User: What surface does this antibody Fv cover on its target, a DUF4160 domain-containing protein from the Telluria group?

Target: MATLLRLRGYRFYFHSQVTGEPPHLHVDKDRKSAKFWIESATVVRNVGFSALEVREIVRIIVEYRLDFLRIWNDYFEDA

Starting design: VH: EVQLVESGGGLVQPGGSLRLSCATSGYTSRRRKIHWVRQAPGKGLEWVASIRRRDGTTNYNQRFKGRFTISLDKSKRTAYLQMNSLRAEDTAVYYCASSGRIVMGYWGQGTLVTVSS VL: DIQMTQSPSSLSASVGDRVTITCRASQSERERGLFLLHWYQQKPGKAPKVLISYADELKSGVPSRFSGSGSGTDFTLTISSLQPEDFATYYCQHENVDDATFGQGTKVEIK

The predicted pose of the binder on its target:
């Protein structure tokens, strides 16, 4: 797993497993976790985050989208 | 199991040129990036350059742009550092390192370059 | 153009001491996006080896007395109980897609 950003108590990271899926992020905070598509900044799976928290996470993903996509492509290049 | 081996270091006069080699084998021959990192005697690590294996994209520490060139021969699984217009301050151990994702996880043992008259 | 400043530049400590090394990125890096930070150990005459990646992930085989923390521009390497084999110089390193920068190093010596 590769932690990319820690902001406002959220941890944004990639799993190291190659899945063949479109670019996506995992986010956790305490016992809460979620998965988001990076390009659309939309939630794929949410365990425990409130709607307010999801909206906050989406704003962060939008702000850092180009960086996340660049790192994704570099991270999974050999896949 | 994972090996990078630097070679080509030695004594060279100021103004001279030298080409270092970094032979990769096994897993390191398929890694995404090869880096050169140097360390002057008694000093810290200084990143020099990198090359991405897939497309040959190079990046340089601006301090060395124009004098040093990184390249990769995929068929020989060997990266090179061409160093021109060498100066006494270029005296250092030169390491090659490989990264798969982002971190430089594999390092060679280094080759010493000494620039003096 | 990223500068990484480690503190302290050197330290002396006894076996069993808790050692803390900090790494701070220049303020301009907040404007460049994500900050990926790694910690390396180098013993005299040897090549560096990675200890911690992504601020807090121990590399396989690294003793659990090593830990990393931090985010943004401030990061910490901690050795909870210094051992004789931990005499070394420690480097932080920023890496993004295009470049890499090492801190100046922190030399750890045993009293």
């Amino acid at each position: 797993m590769a932690t990319l950003l820690r902001l406002r108590g959220y941890r944004f990271y990639f799993h190291s497993q190659v899945t063949g899926e479109p670019p996506h992020l995992h986010v956790d905070k305490d016992r809460k976790s979620a998965k988001f598509w990076i390009e659309s900044a939309t939630v794929v799976r949410n365990v425990g985050f409130s709607a307010l928290e999801v909206r906050e996470i989406v704003r962060i993903i939008v702000e850092y989208r180009l960086d996340f996509l660049r790192i994704w492509n570099d991270y999974f290049e050999d896949a | 199991e994972v090996q990078l081996v630097e070679s080509g270091g030695g004594l060279v006069q100021p103004g001279g040129s030298l080409r270092l080699s970094c032979a990769t084998s096994g897993y390191t021959s398929r890694r995404r990036k090869i880096h050169w990192v140097r360390q002057a005697p008694g000093k810290g690590l200084e990143w020099v350059a990198s090359i991405r294996r897939r497309d040959g994209t190079t990046n340089y520490n601006q301090r060395f742009k124009g004098r040093f060139t990184i390249s990769l021969d995929k068929s020989k699984r060997t990266a090179y550092l061409q160093m021109n217009s060498l100066r006494a301050e270029d005296t250092a151990v030169y390491y090659c390192a490989s990264s798969g994702r982002i971190v430089m996880g594999y390092w060679g043992q280094g080759t010493l370059v000494t620039v003096s008259s | 153009d990223i500068q990484m400043t480690q503190s302290p530049s050197s330290l002396s400590a006894s076996v069993g001491d808790r050692v803390t090394i900090t790494c701070r990125a220049s303020q301009s890096e907040r404007e460049r996006g994500l900050f990926l930070l790694h910690w390396y150990q180098q013993k005299p005459g040897k090549a560096p080896k990675v200890l911690i990646s992504y601020a807090d992930e121990l590399k396989s085989g690294v003793p659990s007395r090593f830990s990393g923390s931090g985010s943004g521009t401030d990061f910490t390497l901690t050795i909870s109980s210094l051992q004789p084999e931990d005499f070394a110089t420690y480097y932080c390193q920023h890496e993004n897609v295009d470049d890499a920068t090492f801190g100046q190093g922190t030399k750890v010596e045993i009293k």

Reply: It covers the target's N-terminal strand region, M1 to R6, and a helical stretch from Y64 to E77. Light-chain loops lie over the hydrophobic L4, L5, F68 and I71, while heavy-chain arginines meet D74, Y75 and E77. Numbering is sequential along each chain. All structures and outcomes here are model predictions rather than experimental results.

User: With the start as the working design, what does light-chain Y54Q do?

Reply: The design is predicted to bind worse. The tyrosine, in CDR-L2, rests against target A2, T3 and Y75, bridging strand and helix. Glutamine probably cannot replace that broad ring, though the variant has no reliable placement to inspect.

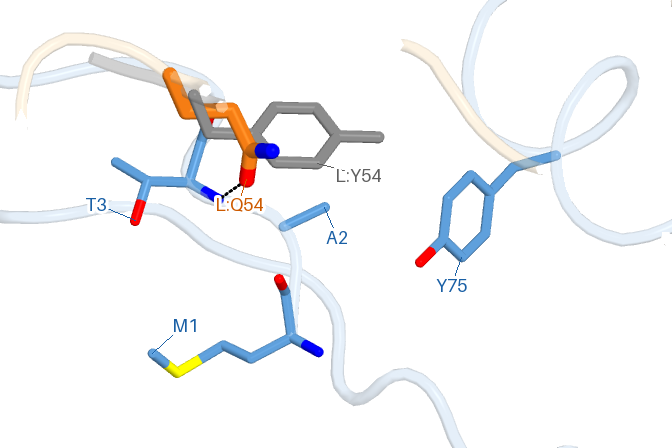
Light-chain Y54Q near target M1, A2, T3 and Y75, with the old side chain gray, the new one orange and target residues blue. Here and below, any dashes link polar atoms that lie close in one sampled model; the discussion ignores those that don't recur across predictions.

User: What about light-chain E57L?

Reply: The modelled interface deteriorates. This CDR-L2 glutamate lies against target M1, and where leucine would sit is uncertain. A polar side chain may suit the end of the target chain better than a greasy one.

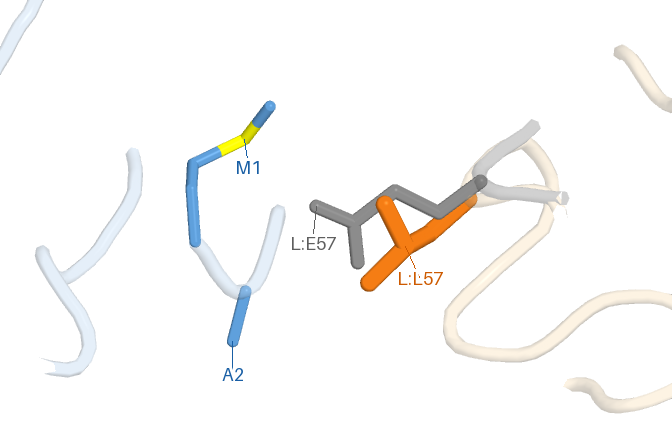
Light-chain E57L, laid onto the earlier design's pose, beside target M1 and A2.

User: And heavy-chain R32H with R101F?

Reply: The calculation disfavors the pair. R32 in CDR-H1 hydrogen-bonds to the backbone of target D74 and Y75, and R101 in CDR-H3 bonds to Y75. Histidine is shorter and phenylalanine's ring cannot donate such a bond, so these links may be lost. The new contacts are unresolved, and neither edit can be blamed alone.

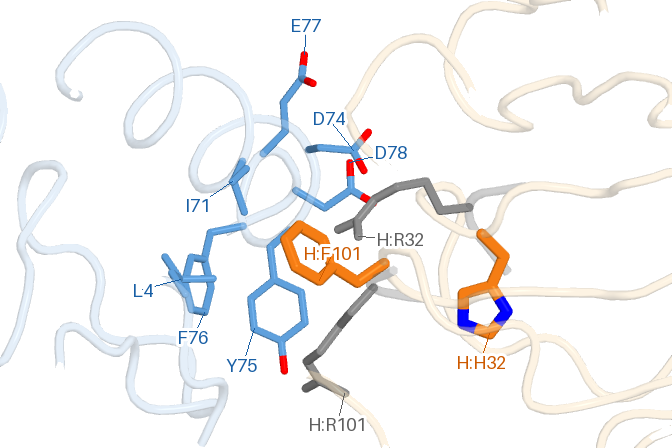
Heavy-chain R32H and R101F with target L4, I71 and D74 through D78.

User: How does heavy-chain K33A with light-chain L36I fare?

Reply: The prediction is about level, so the working design stays. Heavy-chain K33 only grazes target D74, and alanine makes no lasting contact. In CDR-L1, isoleucine keeps leucine's contact with target I71 but loses L4. The binder shifts: heavy-chain R32 and R52 lose their bonds to target D74, while light-chain D56 and E57 gain hydrogen bonds to target T3 and Y75. These changes may offset each other.

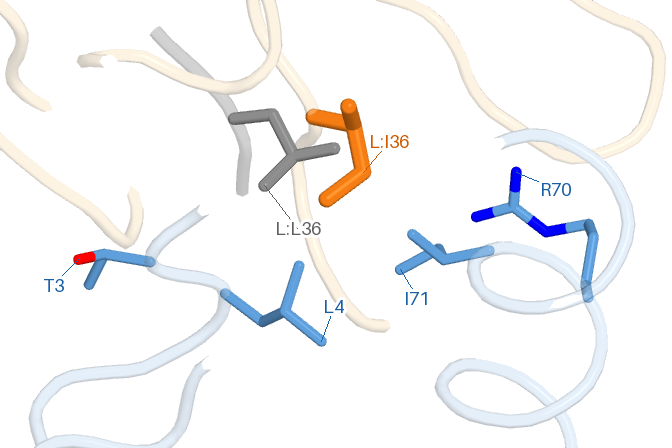
Light-chain L36I among target T3, L4, R70 and I71.

User: What happens with light-chain Y54H?

Reply: Predicted binding is worse, and the variant cannot be placed with confidence. Histidine is aromatic but smaller and more polar than tyrosine. Taken with glutamine, it suggests that spanning target A2, T3 and Y75 takes a larger ring.

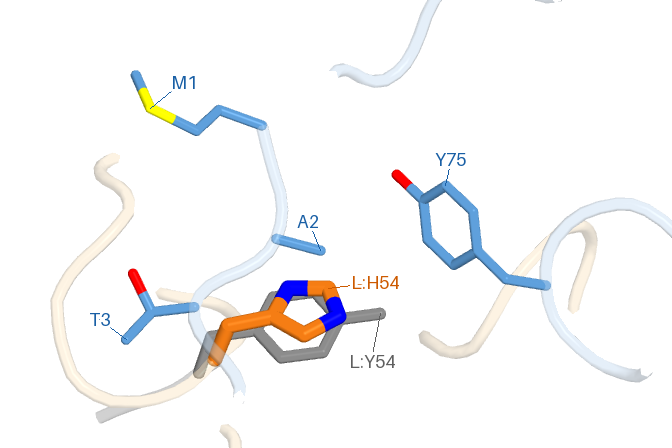
Light-chain Y54H beside target M1, A2, T3 and Y75.

User: And light-chain L36W?

Reply: The calculation has no real preference, and leucine stays. Tryptophan retains target L4 and I71, reaches A2 and Y75, and hydrogen-bonds to the T3 backbone. However, heavy-chain D55 now sits near target E77, and repulsion between those acids may cancel the gain.

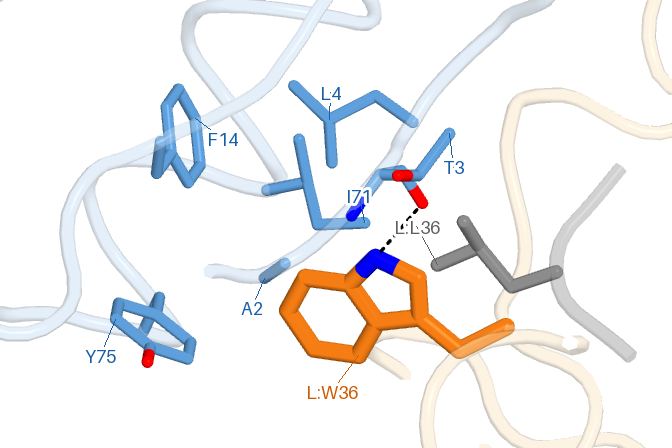
Light-chain L36W with target A2, T3, L4, F14, I71 and Y75.

User: What about light-chain G33S with L36Y?

Reply: The modelled interface deteriorates sharply. In the working design, G33 of CDR-L1 brushes target Y64 and D67, and L36 meets target L4 and I71; the variant has no dependable arrangement. Since position 36 accepts isoleucine and tryptophan, the loop may need glycine's small size or flexibility. Still, tyrosine could be burying its hydroxyl unfavorably, and the pair does not separate these causes.

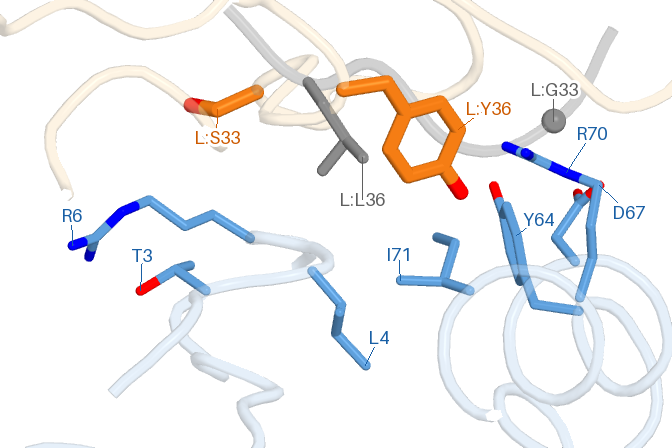
Light-chain G33S and L36Y near target L4, Y64, D67 and I71.

User: What does light-chain F35M do?

Reply: Predicted binding hardly changes, so the edit is not kept. The CDR-L1 phenylalanine only skims target L4, whereas methionine lies against T3 and L4 and forms a backbone-to-backbone hydrogen bond with L4. Losses elsewhere may balance this: heavy-chain R52 gives up its salt bridge to target D74, and light-chain L34 leaves target F68.

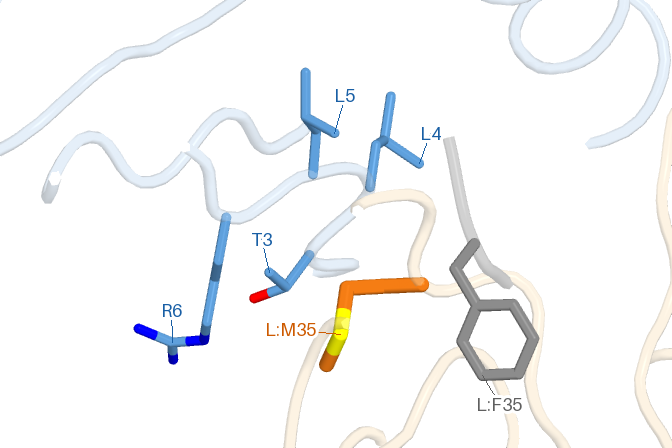
Light-chain F35M, with the old binder laid onto the new pose, beside target T3 through R6.

User: And light-chain Y54H together with E57I?

Reply: This design is disfavored by the calculation. It replaces the residues covering target M1, A2, T3 and Y75, and its own contacts are uncertain. Y54H is already unfavorable alone, so isoleucine's effect is unclear beyond offering no rescue.

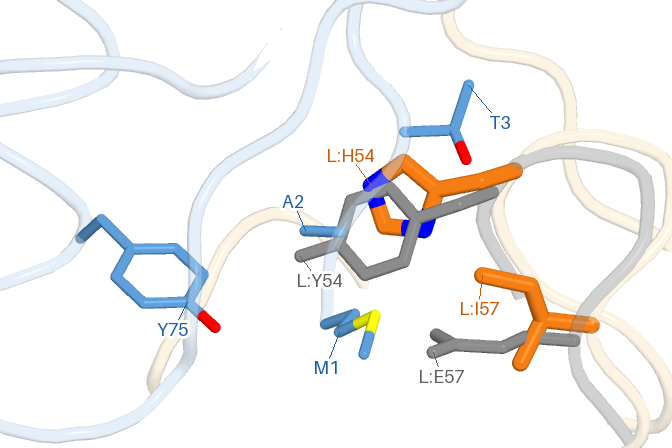
Light-chain Y54H and E57I near target M1, A2, T3 and Y75.

User: How about heavy-chain R101Y with light-chain V97D?

Reply: It is expected to bind worse, with no trustworthy geometry to examine. Heavy-chain R101 hydrogen-bonds to target Y75, and V97 in CDR-L3 leans on target R70 and I71. Aspartate could in principle pair with R70, but a charge beside I71 may be costly, as may losing the arginine.

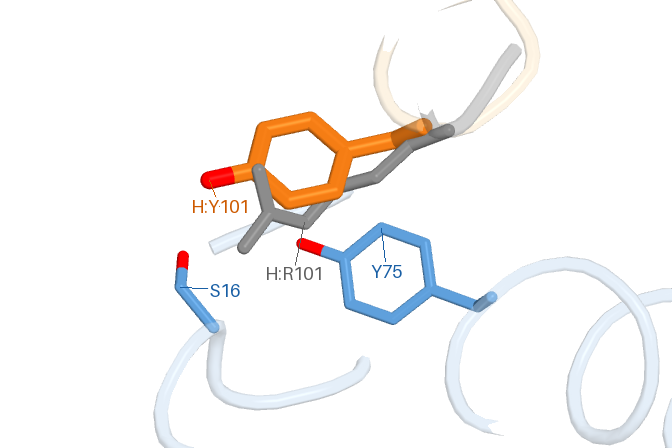
Heavy-chain R101Y beside target S16 and Y75.

User: What does heavy-chain G100D do?

Reply: The modelled interface improves greatly, and this becomes the working design. The CDR-H3 glycine has only marginal contact with target D74, and the aspartate is similarly marginal at D78. Light-chain L34 gains a hydrogen bond from its backbone to target D67, while heavy-chain R32 loses its bond to the target D74 backbone. These contacts do not explain so large a gain. One possibility is that replacing glycine steadies the loop in a useful shape.

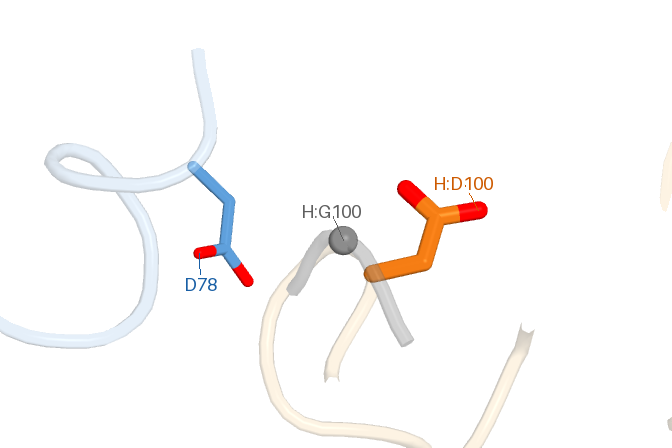
Heavy-chain G100D near target D78.

User: From there, what about light-chain L36I with V97R?

Reply: The pair is predicted to bind worse and is dropped. Isoleucine holds target L4 and adds I71, and arginine stays against target R70, adding a backbone hydrogen bond. But light-chain D98 loses its salt bridge to R70, and light-chain E95 approaches the like-charged target D74. An arginine beside R70 may upset the local charge pairing, though its effect is not isolated.

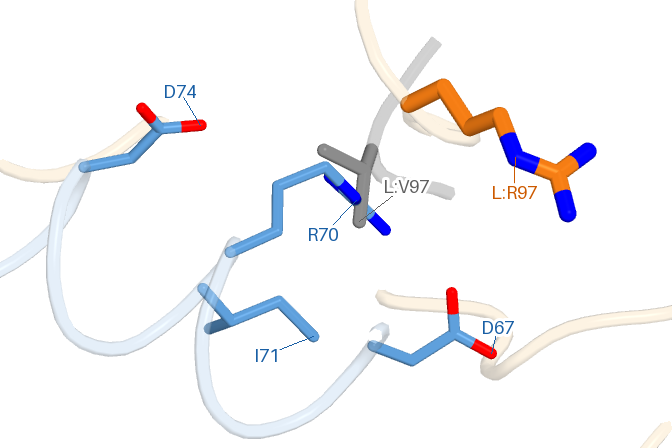
Light-chain V97R with target D67, R70, I71 and D74.

User: And light-chain D56E?

Reply: The calculation favors it, so it joins heavy-chain G100D in the working design. Both acids form a salt bridge from CDR-L2 to target R6, so the contacts show no clear cause. Glutamate's extra methylene may let the charges meet with less strain.

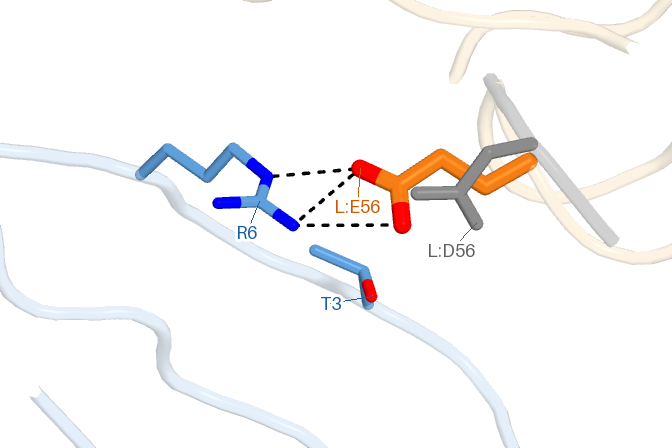
Light-chain D56E beside target T3 and R6.

User: What happens with heavy-chain S99T and I102M?

Reply: The modelled interface is about as good as before, and neither CDR-H3 edit is carried forward. Methionine covers target I71, D74 and Y75 as isoleucine does. Both positions lose their hydrogen bonds to target D78, and heavy-chain R101 loses its bond to Y75, while light-chain Y54 gains contact with target L4. Those bonds may contribute little, or the new packing may compensate.

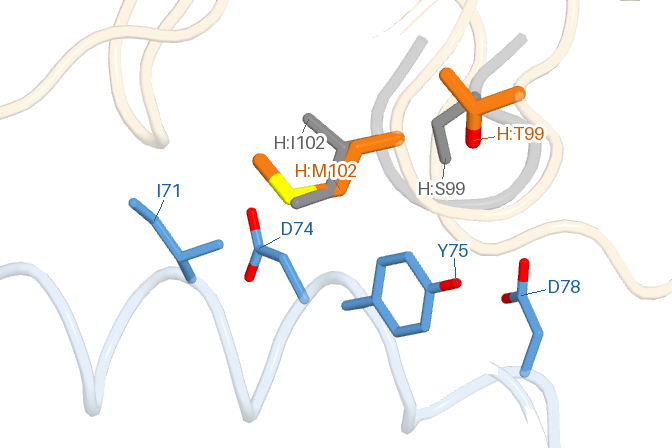
Heavy-chain S99T and I102M with target I71, D74, Y75 and D78.

User: How does light-chain R30V with L34M fare?

Reply: Predicted binding worsens. In CDR-L1, R30 lightly brushes target L7 and Y64, and valine makes no consistent contact. Methionine keeps target D67, F68 and I71 and adds L4 and Y64, but loses L5 and the backbone hydrogen bond to D67. Light-chain E29 also leaves target L5. Uncovering that leucine may be the cost, and either edit could be responsible.

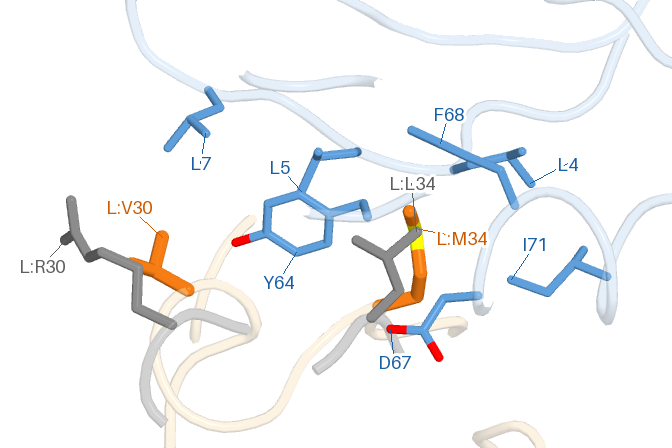
Light-chain R30V and L34M among target L4, L5, L7, Y64, D67, F68 and I71.

User: What about light-chain L34I with E57S?

Reply: This is predicted to bind better and becomes the working design. Isoleucine preserves the contacts with target L5, D67, F68 and I71, including the backbone hydrogen bond, and adds Y64. Serine keeps glutamate's hydrogen bond to the target M1 backbone but no longer rests against that residue. Elsewhere, heavy-chain R54 settles against target E77 and light-chain Y54 against target L4. Fuller packing may explain the gain, but neither edit can take the credit alone.

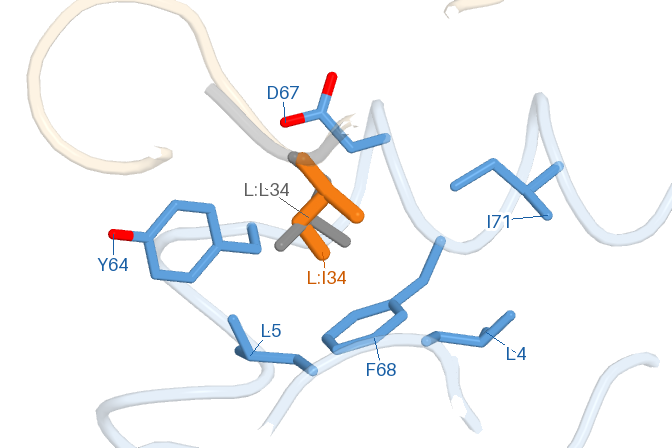
Light-chain L34I among target L4, L5, Y64, D67, F68 and I71.

User: Which design comes out best overall?

Reply: The one carrying heavy-chain G100D and light-chain L34I, D56E and E57S. It is predicted to bind far better than the start, with a confidently modelled interface.

Final design: VH: EVQLVESGGGLVQPGGSLRLSCATSGYTSRRRKIHWVRQAPGKGLEWVASIRRRDGTTNYNQRFKGRFTISLDKSKRTAYLQMNSLRAEDTAVYYCASSDRIVMGYWGQGTLVTVSS VL: DIQMTQSPSSLSASVGDRVTITCRASQSERERGIFLLHWYQQKPGKAPKVLISYAESLKSGVPSRFSGSGSGTDFTLTISSLQPEDFATYYCQHENVDDATFGQGTKVEIK

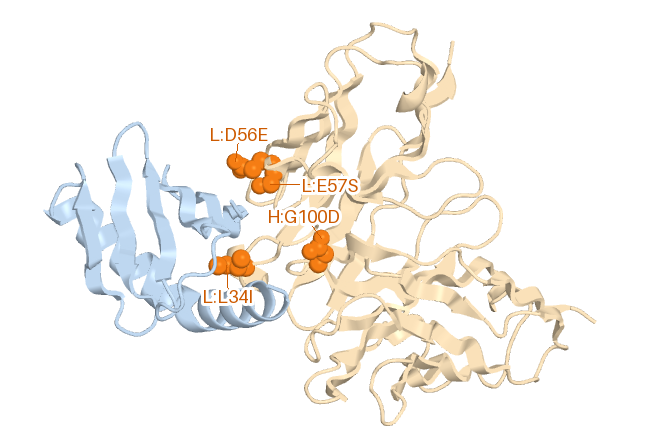
The whole final complex, with the target pale blue, the binder pale orange and side chains that differ from the start as orange spheres.

User: What does this target want from a binder?

Reply: The predictions favor hydrophobic cover where strand meets helix. On the light chain, that means a branched aliphatic residue at 34 over target L5, Y64, F68 and I71, a hydrophobic residue at 36 over L4 and I71, and tyrosine at 54 against A2, L4 and Y75. At the edge, they favor light-chain glutamate at 56 for target R6, and a polar residue such as serine at 57 for the M1 backbone.

On the heavy chain, the favored design keeps R32, R52 and R54 facing target D78, D74 and E77, with R101 and I102 against Y75. Aspartate in place of glycine at heavy-chain 100 brings the largest predicted gain, despite little direct contact.

The calculations argue against smaller polar residues at light-chain 54 and leucine at 57. More tentatively, since the evidence comes from paired edits, they disfavor a charge at light-chain 97, replacing light-chain G33, and aromatic substitutes for heavy-chain R101.